# Editing a nanobody against an actinomycete transcriptional regulator

The surface covered by the binder was a mostly helical face of the target, a transcriptional regulator from Actinomycetes. Alanines, leucines and an isoleucine lay there alongside acidic and other polar side chains, and neighbouring loops contributed several prolines.

Target sequence: MAETTTVPAPVADRLLDGLASSIGERGYRDTTVADVVRHARTSKRTFYQQFAGKDECLIELLRRNNADLIAAIAAAVDPDADWQAQIRQAVDAYIEHIDSRAAITLCWIREAPALGAVARPLHRQVMAELTELLVTLTGSAGFRRAGLAPVTPPLALILLGGLRELTALFVEDGRDVQGLAEPAVTAATALVGAR

Starting nanobody: DVQLVESGGGLVQPGGSLRLSCAASGDISSIFLIGWYRQAPGKQRELVATILRSGSIYYADSVKGRFTISRDNAKNTVYLQMNSLRPEDTAVYYCNAFVIRGPAGYVRYWGQGTLVTVSS

Structure prediction before any mutation:
């Protein structure tokens, strides 16, 4: 897409929603194009007009999901709040995001890596954006008045990696993702504050 | 600094359309994301739509399928095409930029707001 974007086709969005529904019902691996179009209330012909296959549909669904996550975290964090409150705000936004999207989140963590070259550009983009967000958020007024420098990109990656693994384990075990809050806040506070 | 100027608001009947514009100027290379918030009378300001620097797009559920955000980098302008407008879309619409300030921080810039009224 060039610097000016066009209006997305409504049928493409319906297909992304259909894929999301099927992932929630049976998981990505067991989802077929027939399942996607059933949930989207359209046809396989329409699907193949929009996507080459379910993997390409998944990439666009995950791109949308990551943009939603970044926007939610950025909107939730008050840069003038105390740094511990900002960590809580970010974690709460993350948990709220995954609470309604647990299956898609698990798919991002466990299934997308198996797609290899198809998913590699998206993975690079998402990790760079999330890393930049964390570095940026930890440089706010609340962190500066506490004498804290922004996290480095390697430390941001360590925090993101730990959180994604813990999230995957909770979702795989059928545990309430609200239980992620205290471990995530504790770990983020310790990692950011120890510097 | 970044300056944001909104335009395009007005009175429209239910089911109608409007296009809002947000012209950005100043140190715009540091904008990480830019988008639209709205505030209805007596309500808190809510996020409507954003575009990340990468081009990735977010929409609030209440506007998905009806609103389209787009960006013209040659004009440094972000647009919000609002279709199928409803009375509950009545609000002051604000452009907002999340701007990275060097290695240590960020700032949000707000436009002045543009009023959208949806009424028969």
């Amino acid at each position: 897409m060039a610097e000016t974007t066009t209006v997305p086709a409504p049928v493409a969005d319906r297909l992304l929603d259909g894929l999301a529904s099927s992932i929630g019902e049976r998981g990505y691996r067991d989802t077929t194009v027939a399942d996607v179009v059933r949930h989207a209330r359209t046809s396989k012909r329409t699907f193949y007009q929009q996507f080459a296959g379910k993997d390409e549909c998944l990439i666009e669904l995950l791109r949308r999901n990551n943009a939603d996550l970044i926007a939610a975290i950025a909107a939730a964090v008050d840069p003038d709040a105390d740094w511990q409150a900002q960590i809580r705000q970010a974690v709460d936004a993350y948990i709220e995001h995954i609470d309604s999207r647990a299956a898609i989140t698990l798919c991002w963590i466990r299934e997308a890596p198996a797609l290899g070259a198809v998913a590699r550009p998206l993975h690079r983009q998402v990790m760079a954006e999330l890393t930049e967000l964390l570095v940026t958020l930890t440089g706010s007024a609340g962190f500066r008045r506490a004498g804290l420098a922004p996290v480095t990109p390697p430390l941001a990656l360590i925090l993101l990696g730990g959180l994604r693994e813990l999230t995957a384990l909770f979702v795989e075990d059928g545990r309430d993702v609200q239980g992620l809050a205290e471990p995530a806040v504790t770990a983020a506070t310790a990692l950011v504050g120890a510097r | 600094d970044v300056q944001l100027v909104e335009s395009g608001g007005g009175l429209v009947q239910p089911g109608g359309s409007l296009r809002l514009s947000c012209a950005a100027s100043g140190d715009i290379s540091s904008i990480f994301l830019i988008g639209w918030y709205r505030q209805a009378p007596g309500k808190q300001r809510e996020l409507v739509a954003t575009i990340l620097r990468s081009g990735s797009i977010y929409y609030a559920d209440s506007v998905k399928g009806r609103f389209t955000i787009s960006r013209d980098n040659a004009k440094n302008t972000v647009y919000l095409q609002m279709n199928s407008l409803r009375p509950e879309d009545t609000a002051v619409y604000y452009c907002n930029a999340f701007v990275i300030r060097g290695p240590a921080g960020y700032v949000r810039y707000w436009g002045q707001g543009t009023l959208v009224t949806v009424s028969s």

All structures and binding effects described here were computed, and none was measured. Residues are numbered sequentially along each chain, without an antibody numbering scheme. Each candidate was made from, and compared with, the best design up to that point, called the reference.

## T50L

The first candidate replaced Thr50 in the binder's CDR2 with leucine. The starting nanobody could not be placed reliably on the target, so the threonine had no assignable contacts. T50L was expected to lower affinity and was dropped. The candidate's placement was also uncertain, leaving no structural explanation.

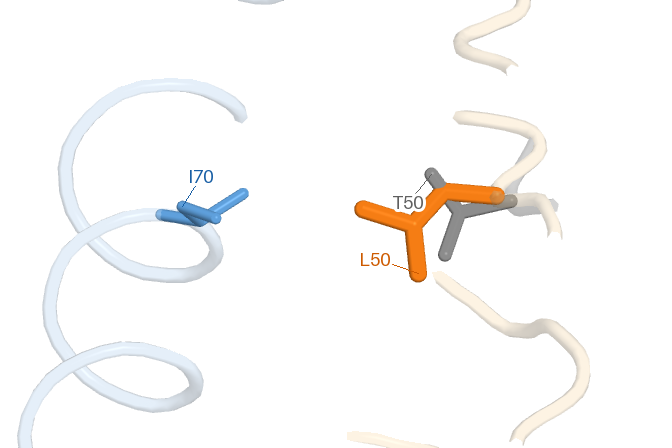
T50L near target Ile70, with the old binder laid onto the new pose, the old side chain in gray, the new in orange and the target in blue. Dashes in these pictures mark polar contacts in a single prediction; the description keeps to bonds found in a majority of the models.

## R108W

Arg108 in the binder's CDR3, likewise without known partners, became tryptophan. The computed call was worse, and the starting design remained the reference. Exchanging a flexible cation for a bulky aromatic ring produced no dependable pose from which to read a cause.

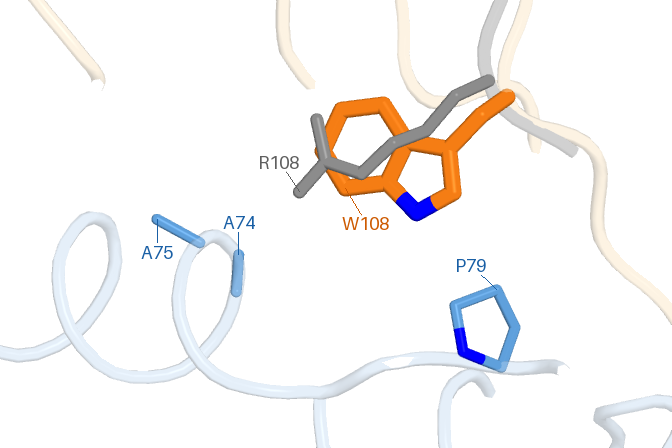
R108W with target Ala74, Ala75 and Pro79.

## P103G+R108H

Two CDR3 residues without established contacts changed together, Pro103 to glycine and Arg108 to histidine. Computed against the reference, the outcome was positive for binding, and both edits were carried forward.

The binder now took a defined position, with Gly103 grazing target Gly139 and Pro150, and His108 just reaching target Ala74. Glycine may have freed the loop's backbone, and histidine may have fitted beside the helix better than arginine, but neither edit could be credited alone.

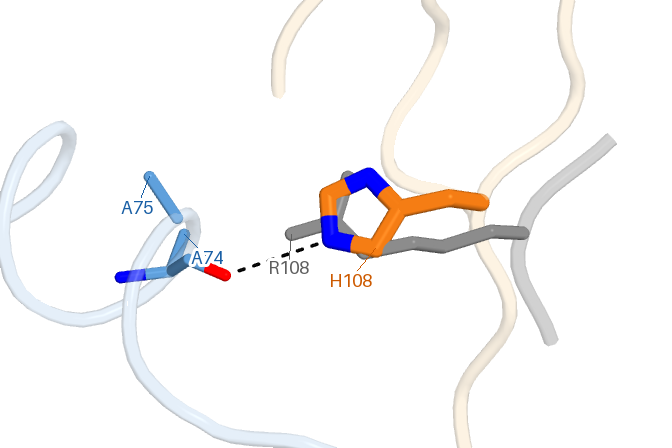
R108H with target Ala74 and Ala75.

## H108S

Binder His108, in light contact with target Ala74, was shortened to serine. Under H108S, the interface was predicted to become much weaker, so histidine stayed. The candidate had no trustworthy placement. The ring may have helped shape CDR3, since its marginal target contact hardly explained so large a loss.

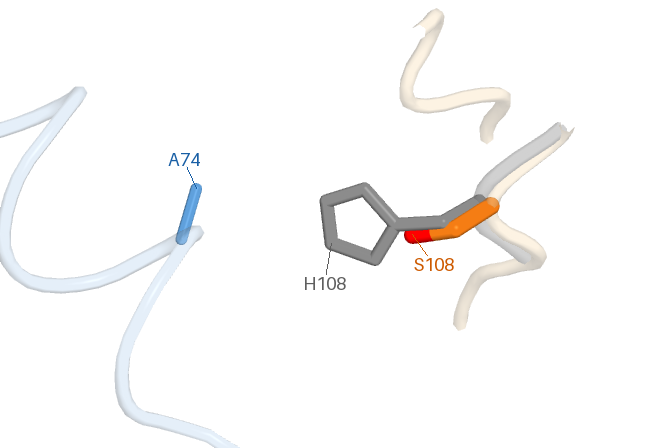
H108S near target Ala74, with the candidate laid onto the reference pose.

## R53H

Arg53 in the binder's CDR2, which formed a salt bridge with target Glu132, became histidine. Modelled binding was impaired, and the edit was discarded. No clear pose emerged. Histidine is shorter and mostly uncharged at neutral pH, so it probably could not replace arginine's pairing with the carboxylate.

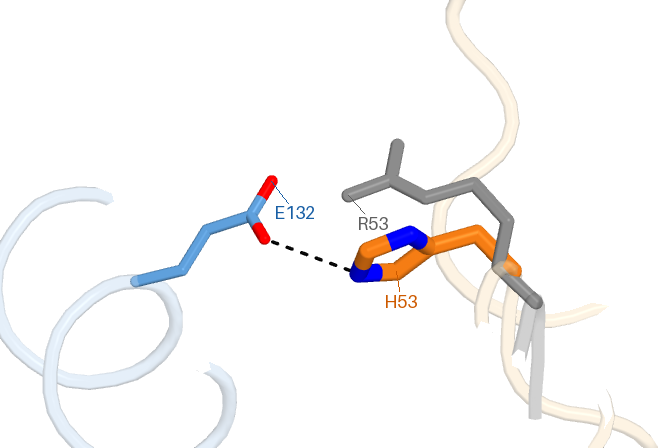
R53H with target Glu132.

## S54N

This candidate put asparagine in place of CDR2 Ser54, which hydrogen-bonded to target Gln125 and Glu129. S54N was expected to lower affinity sharply and was not kept. The binder's position became uncertain. Asparagine can also form hydrogen bonds, but its larger amide may not have matched the geometry that suited a small hydroxyl.

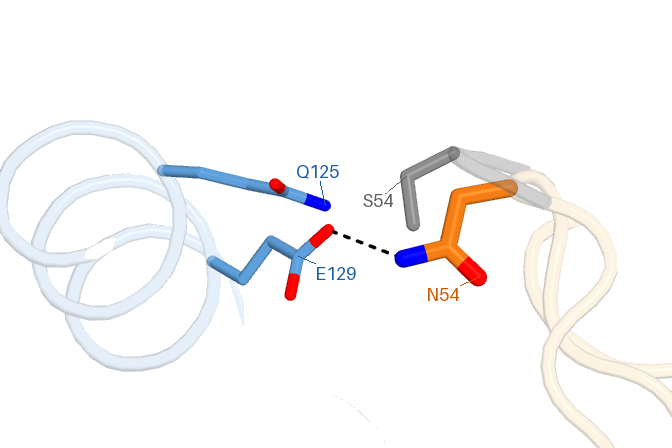
S54N with target Gln125 and Glu129.

## L33V+H108M

Leu33 in the binder's CDR1 became valine, and His108 in CDR3 became methionine. The leucine had brushed target Ile70 and Ala74, and the histidine had brushed Ala74. The predicted call was far worse, leaving the reference unchanged.

The complex could not be modelled with confidence. Valine shortened one side chain and methionine removed the ring from the other, and either or both could have been responsible.

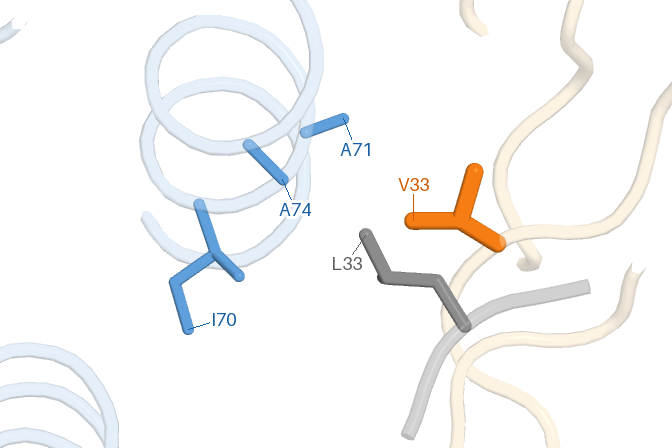
L33V with target Ile70, Ala71 and Ala74.

## S54T

Binder Ser54, the hydrogen-bond partner of target Gln125 and Glu129, was changed to threonine. Against the reference, the computed outcome was negative for binding, and serine was retained. The candidate lacked a settled pose. Threonine keeps the hydroxyl but adds a methyl group, so this result and S54N together suggested a polar site with little spare room.

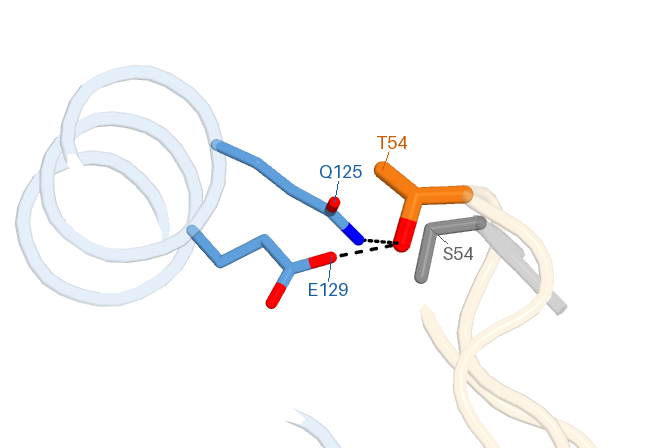
S54T with target Gln125 and Glu129.

## L33N

Binder Leu33, at the edge of contact with target Ile70 and Ala74, became asparagine. The interface was predicted to become much weaker, and the edit was dropped. No reliable contacts could be assigned. A polar amide may have been a poor neighbour for this nonpolar patch, or leucine may have supported the binder's own loops.

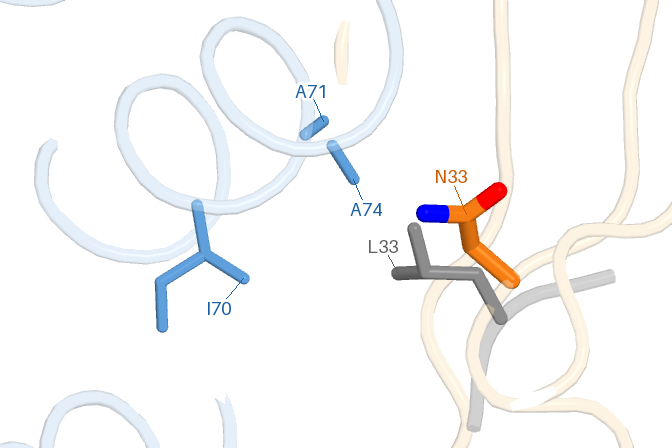
L33N with target Ile70, Ala71 and Ala74.

## R101L

Arg101 in the binder's CDR3, which had no persistent partner on the target, became leucine. Predicted binding was improved, and this candidate became the reference. Leucine made no lasting target contact either, so the contacts did not explain the gain. An indirect effect on loop shape or overall charge was possible.

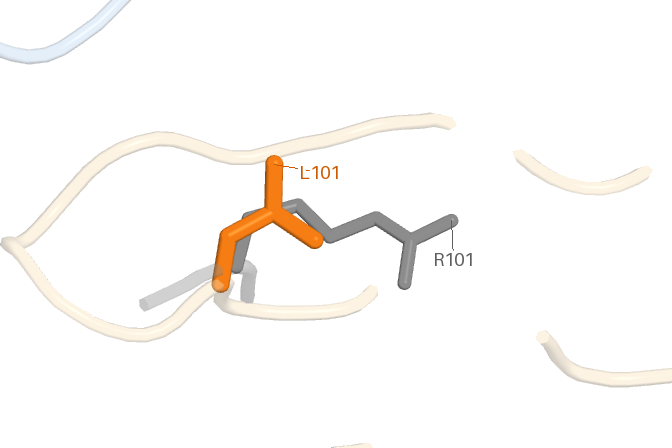
R101L, with no target residue close enough to be drawn.

## Y106F

CDR3 Tyr106 was replaced with phenylalanine. The tyrosine had hydrogen-bonded to the backbone of target Val77 and rested against target Pro79, Thr136, Leu137 and Ser140. Y106F was expected to raise affinity and was carried forward.

Phenylalanine kept that packing without the hydrogen bond. Elsewhere, binder Thr68 gained contact with target Pro8, while binder Tyr37 and Phe98 lost contact with target Ala75 and Leu137, respectively. In this largely nonpolar site, the hydroxyl's bond may not have repaid the cost of removing it from water.

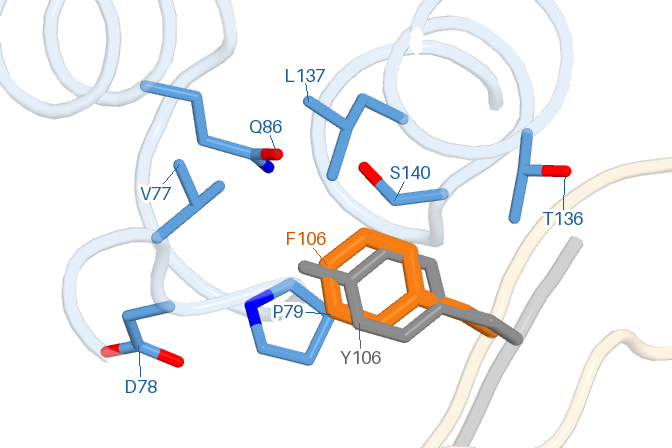
Y106F with target residues including Val77, Pro79, Thr136, Leu137 and Ser140.

## Y58D

Tyr58 in the binder's CDR2, which lay against target Asp68 and Ala71, became aspartate. The computed call was far better, making this the new reference.

Asp58 contacted target Ala67 and Asp68, despite sharing the latter's negative charge. Binder Thr50 now met target Ala71, and binder Ser56 met target Arg63. In the binder's framework, Lys64 traded an unfavorable proximity to target Arg64 for a salt bridge with target Asp17, and Thr68 left target Pro8. Removing the bulky ring plausibly let the binder settle differently, with gains that outweighed the local repulsion.

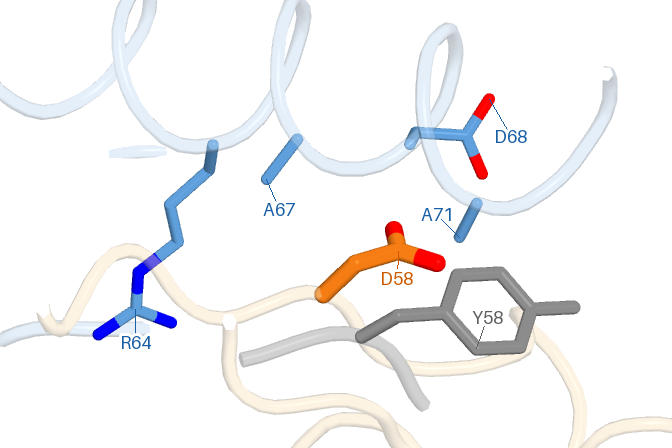
Y58D with target Arg64, Ala67, Asp68 and Ala71.

## I100L

CDR3 Ile100, nestled against target Glu132 and Thr136, was exchanged for its isomer leucine. Computed against the reference, the outcome was negative for binding, so isoleucine stayed.

Leucine kept the same partners, and the backbones of binder Ala104 and Gly105 gained hydrogen bonds to target Arg144 and Gly139, respectively. However, binder Phe32 lost its packing with target Leu133, and binder Phe98 parted from target Thr136 and Leu137. Binder Lys64 also approached target Arg64 again. The altered branching seemingly cost aromatic packing that was worth more than the added bonds.

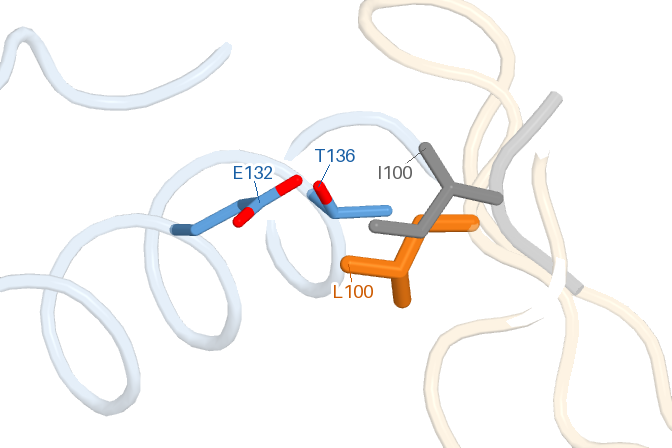
I100L with target Glu132 and Thr136.

## L33N+L52V

CDR1 Leu33 became asparagine, and CDR2 Leu52 became valine. Leu33 had skimmed target Ile70, Ala71 and Ala74, while Leu52 had pressed against target Ala67 and Ile70. Under the pair, the interface was predicted to become much weaker, and neither edit was kept.

No convincing pose remained, perhaps because hydrophobic cover around target Ile70 was reduced. L33N alone had already fared very badly, so the effect of L52V stayed unknown.

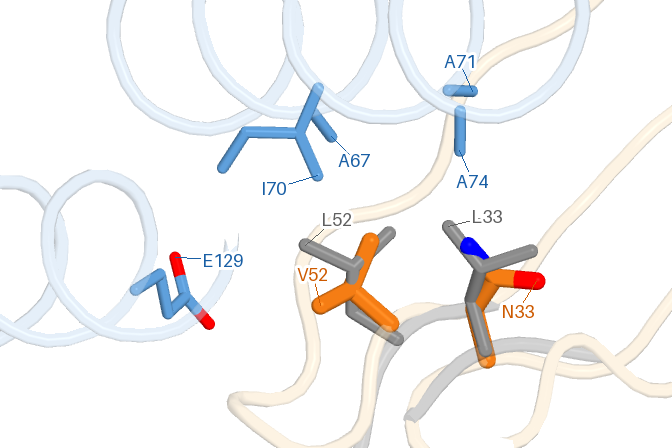
L33N+L52V laid onto the reference pose, with target Ala67, Ile70, Ala71, Ala74 and Glu129.

## F98I

Phe98 in the binder's CDR3, whose ring spanned target Ala74, Leu133, Thr136 and Leu137, became isoleucine. Modelled binding was severely impaired, and phenylalanine was retained. The candidate could not be positioned reliably. Although hydrophobic, isoleucine probably lacked the reach and flat surface to bridge these two helical stretches.

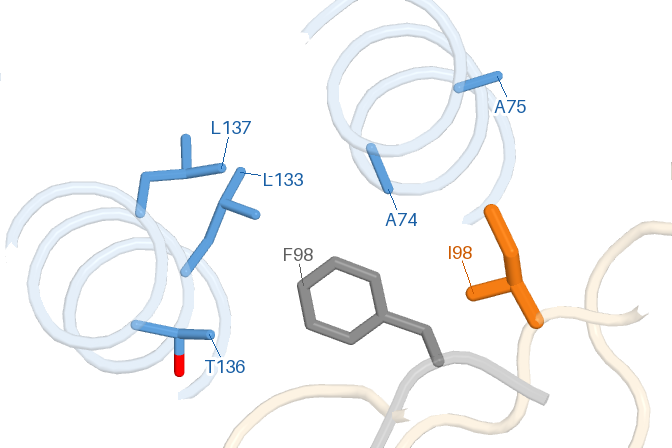
F98I with target Ala74, Ala75, Leu133, Thr136 and Leu137.

## Y58D+R101L+P103G+Y106F+R108H

The best design overall was the Y58D candidate, which carried these five edits. It was predicted to bind far better than the starting nanobody, through a confidently modelled interface.

Final nanobody: DVQLVESGGGLVQPGGSLRLSCAASGDISSIFLIGWYRQAPGKQRELVATILRSGSIDYADSVKGRFTISRDNAKNTVYLQMNSLRPEDTAVYYCNAFVILGGAGFVHYWGQGTLVTVSS

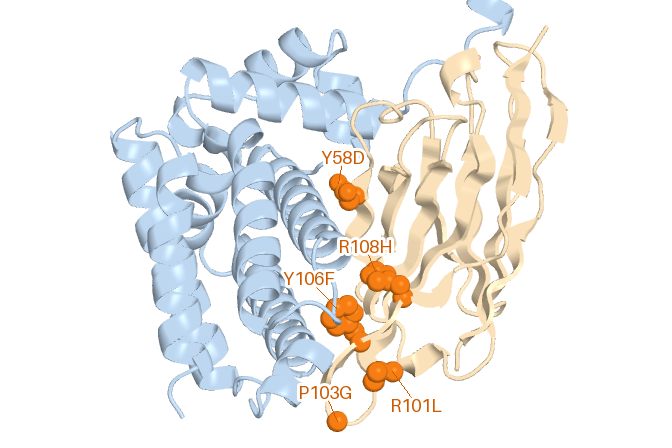
The whole final complex, with the target in pale blue, the binder in pale orange and side chains that differ from the start as orange spheres.

The predictions favored hydrophobic cover for the target's helices and adjoining loop. This meant phenylalanine at binder position 98, isoleucine at 100 against target Thr136, and phenylalanine over tyrosine at 106, beside target Val77, Pro79 and Leu137. Binder Phe32 and Leu52 covered target Ile70, though neither was tested alone.

For the polar contacts, the predictions favored a long cation at binder position 53 for target Glu132, and a small hydroxyl at 54 for target Gln125 and Glu129. They preferred aspartate to tyrosine at 58, in a pose that paired binder Lys64 with target Asp17. In CDR3 they favored Leu101, for unclear reasons, and Gly103 together with His108, which in the final model hydrogen-bonded to the backbone of target Ala74.

The binder edits to avoid, by the same predictions, were enlarging Ser54, making Leu33 polar, shortening Arg53 to histidine, shifting the branch of Ile100, and removing the ring of Phe98 or His108.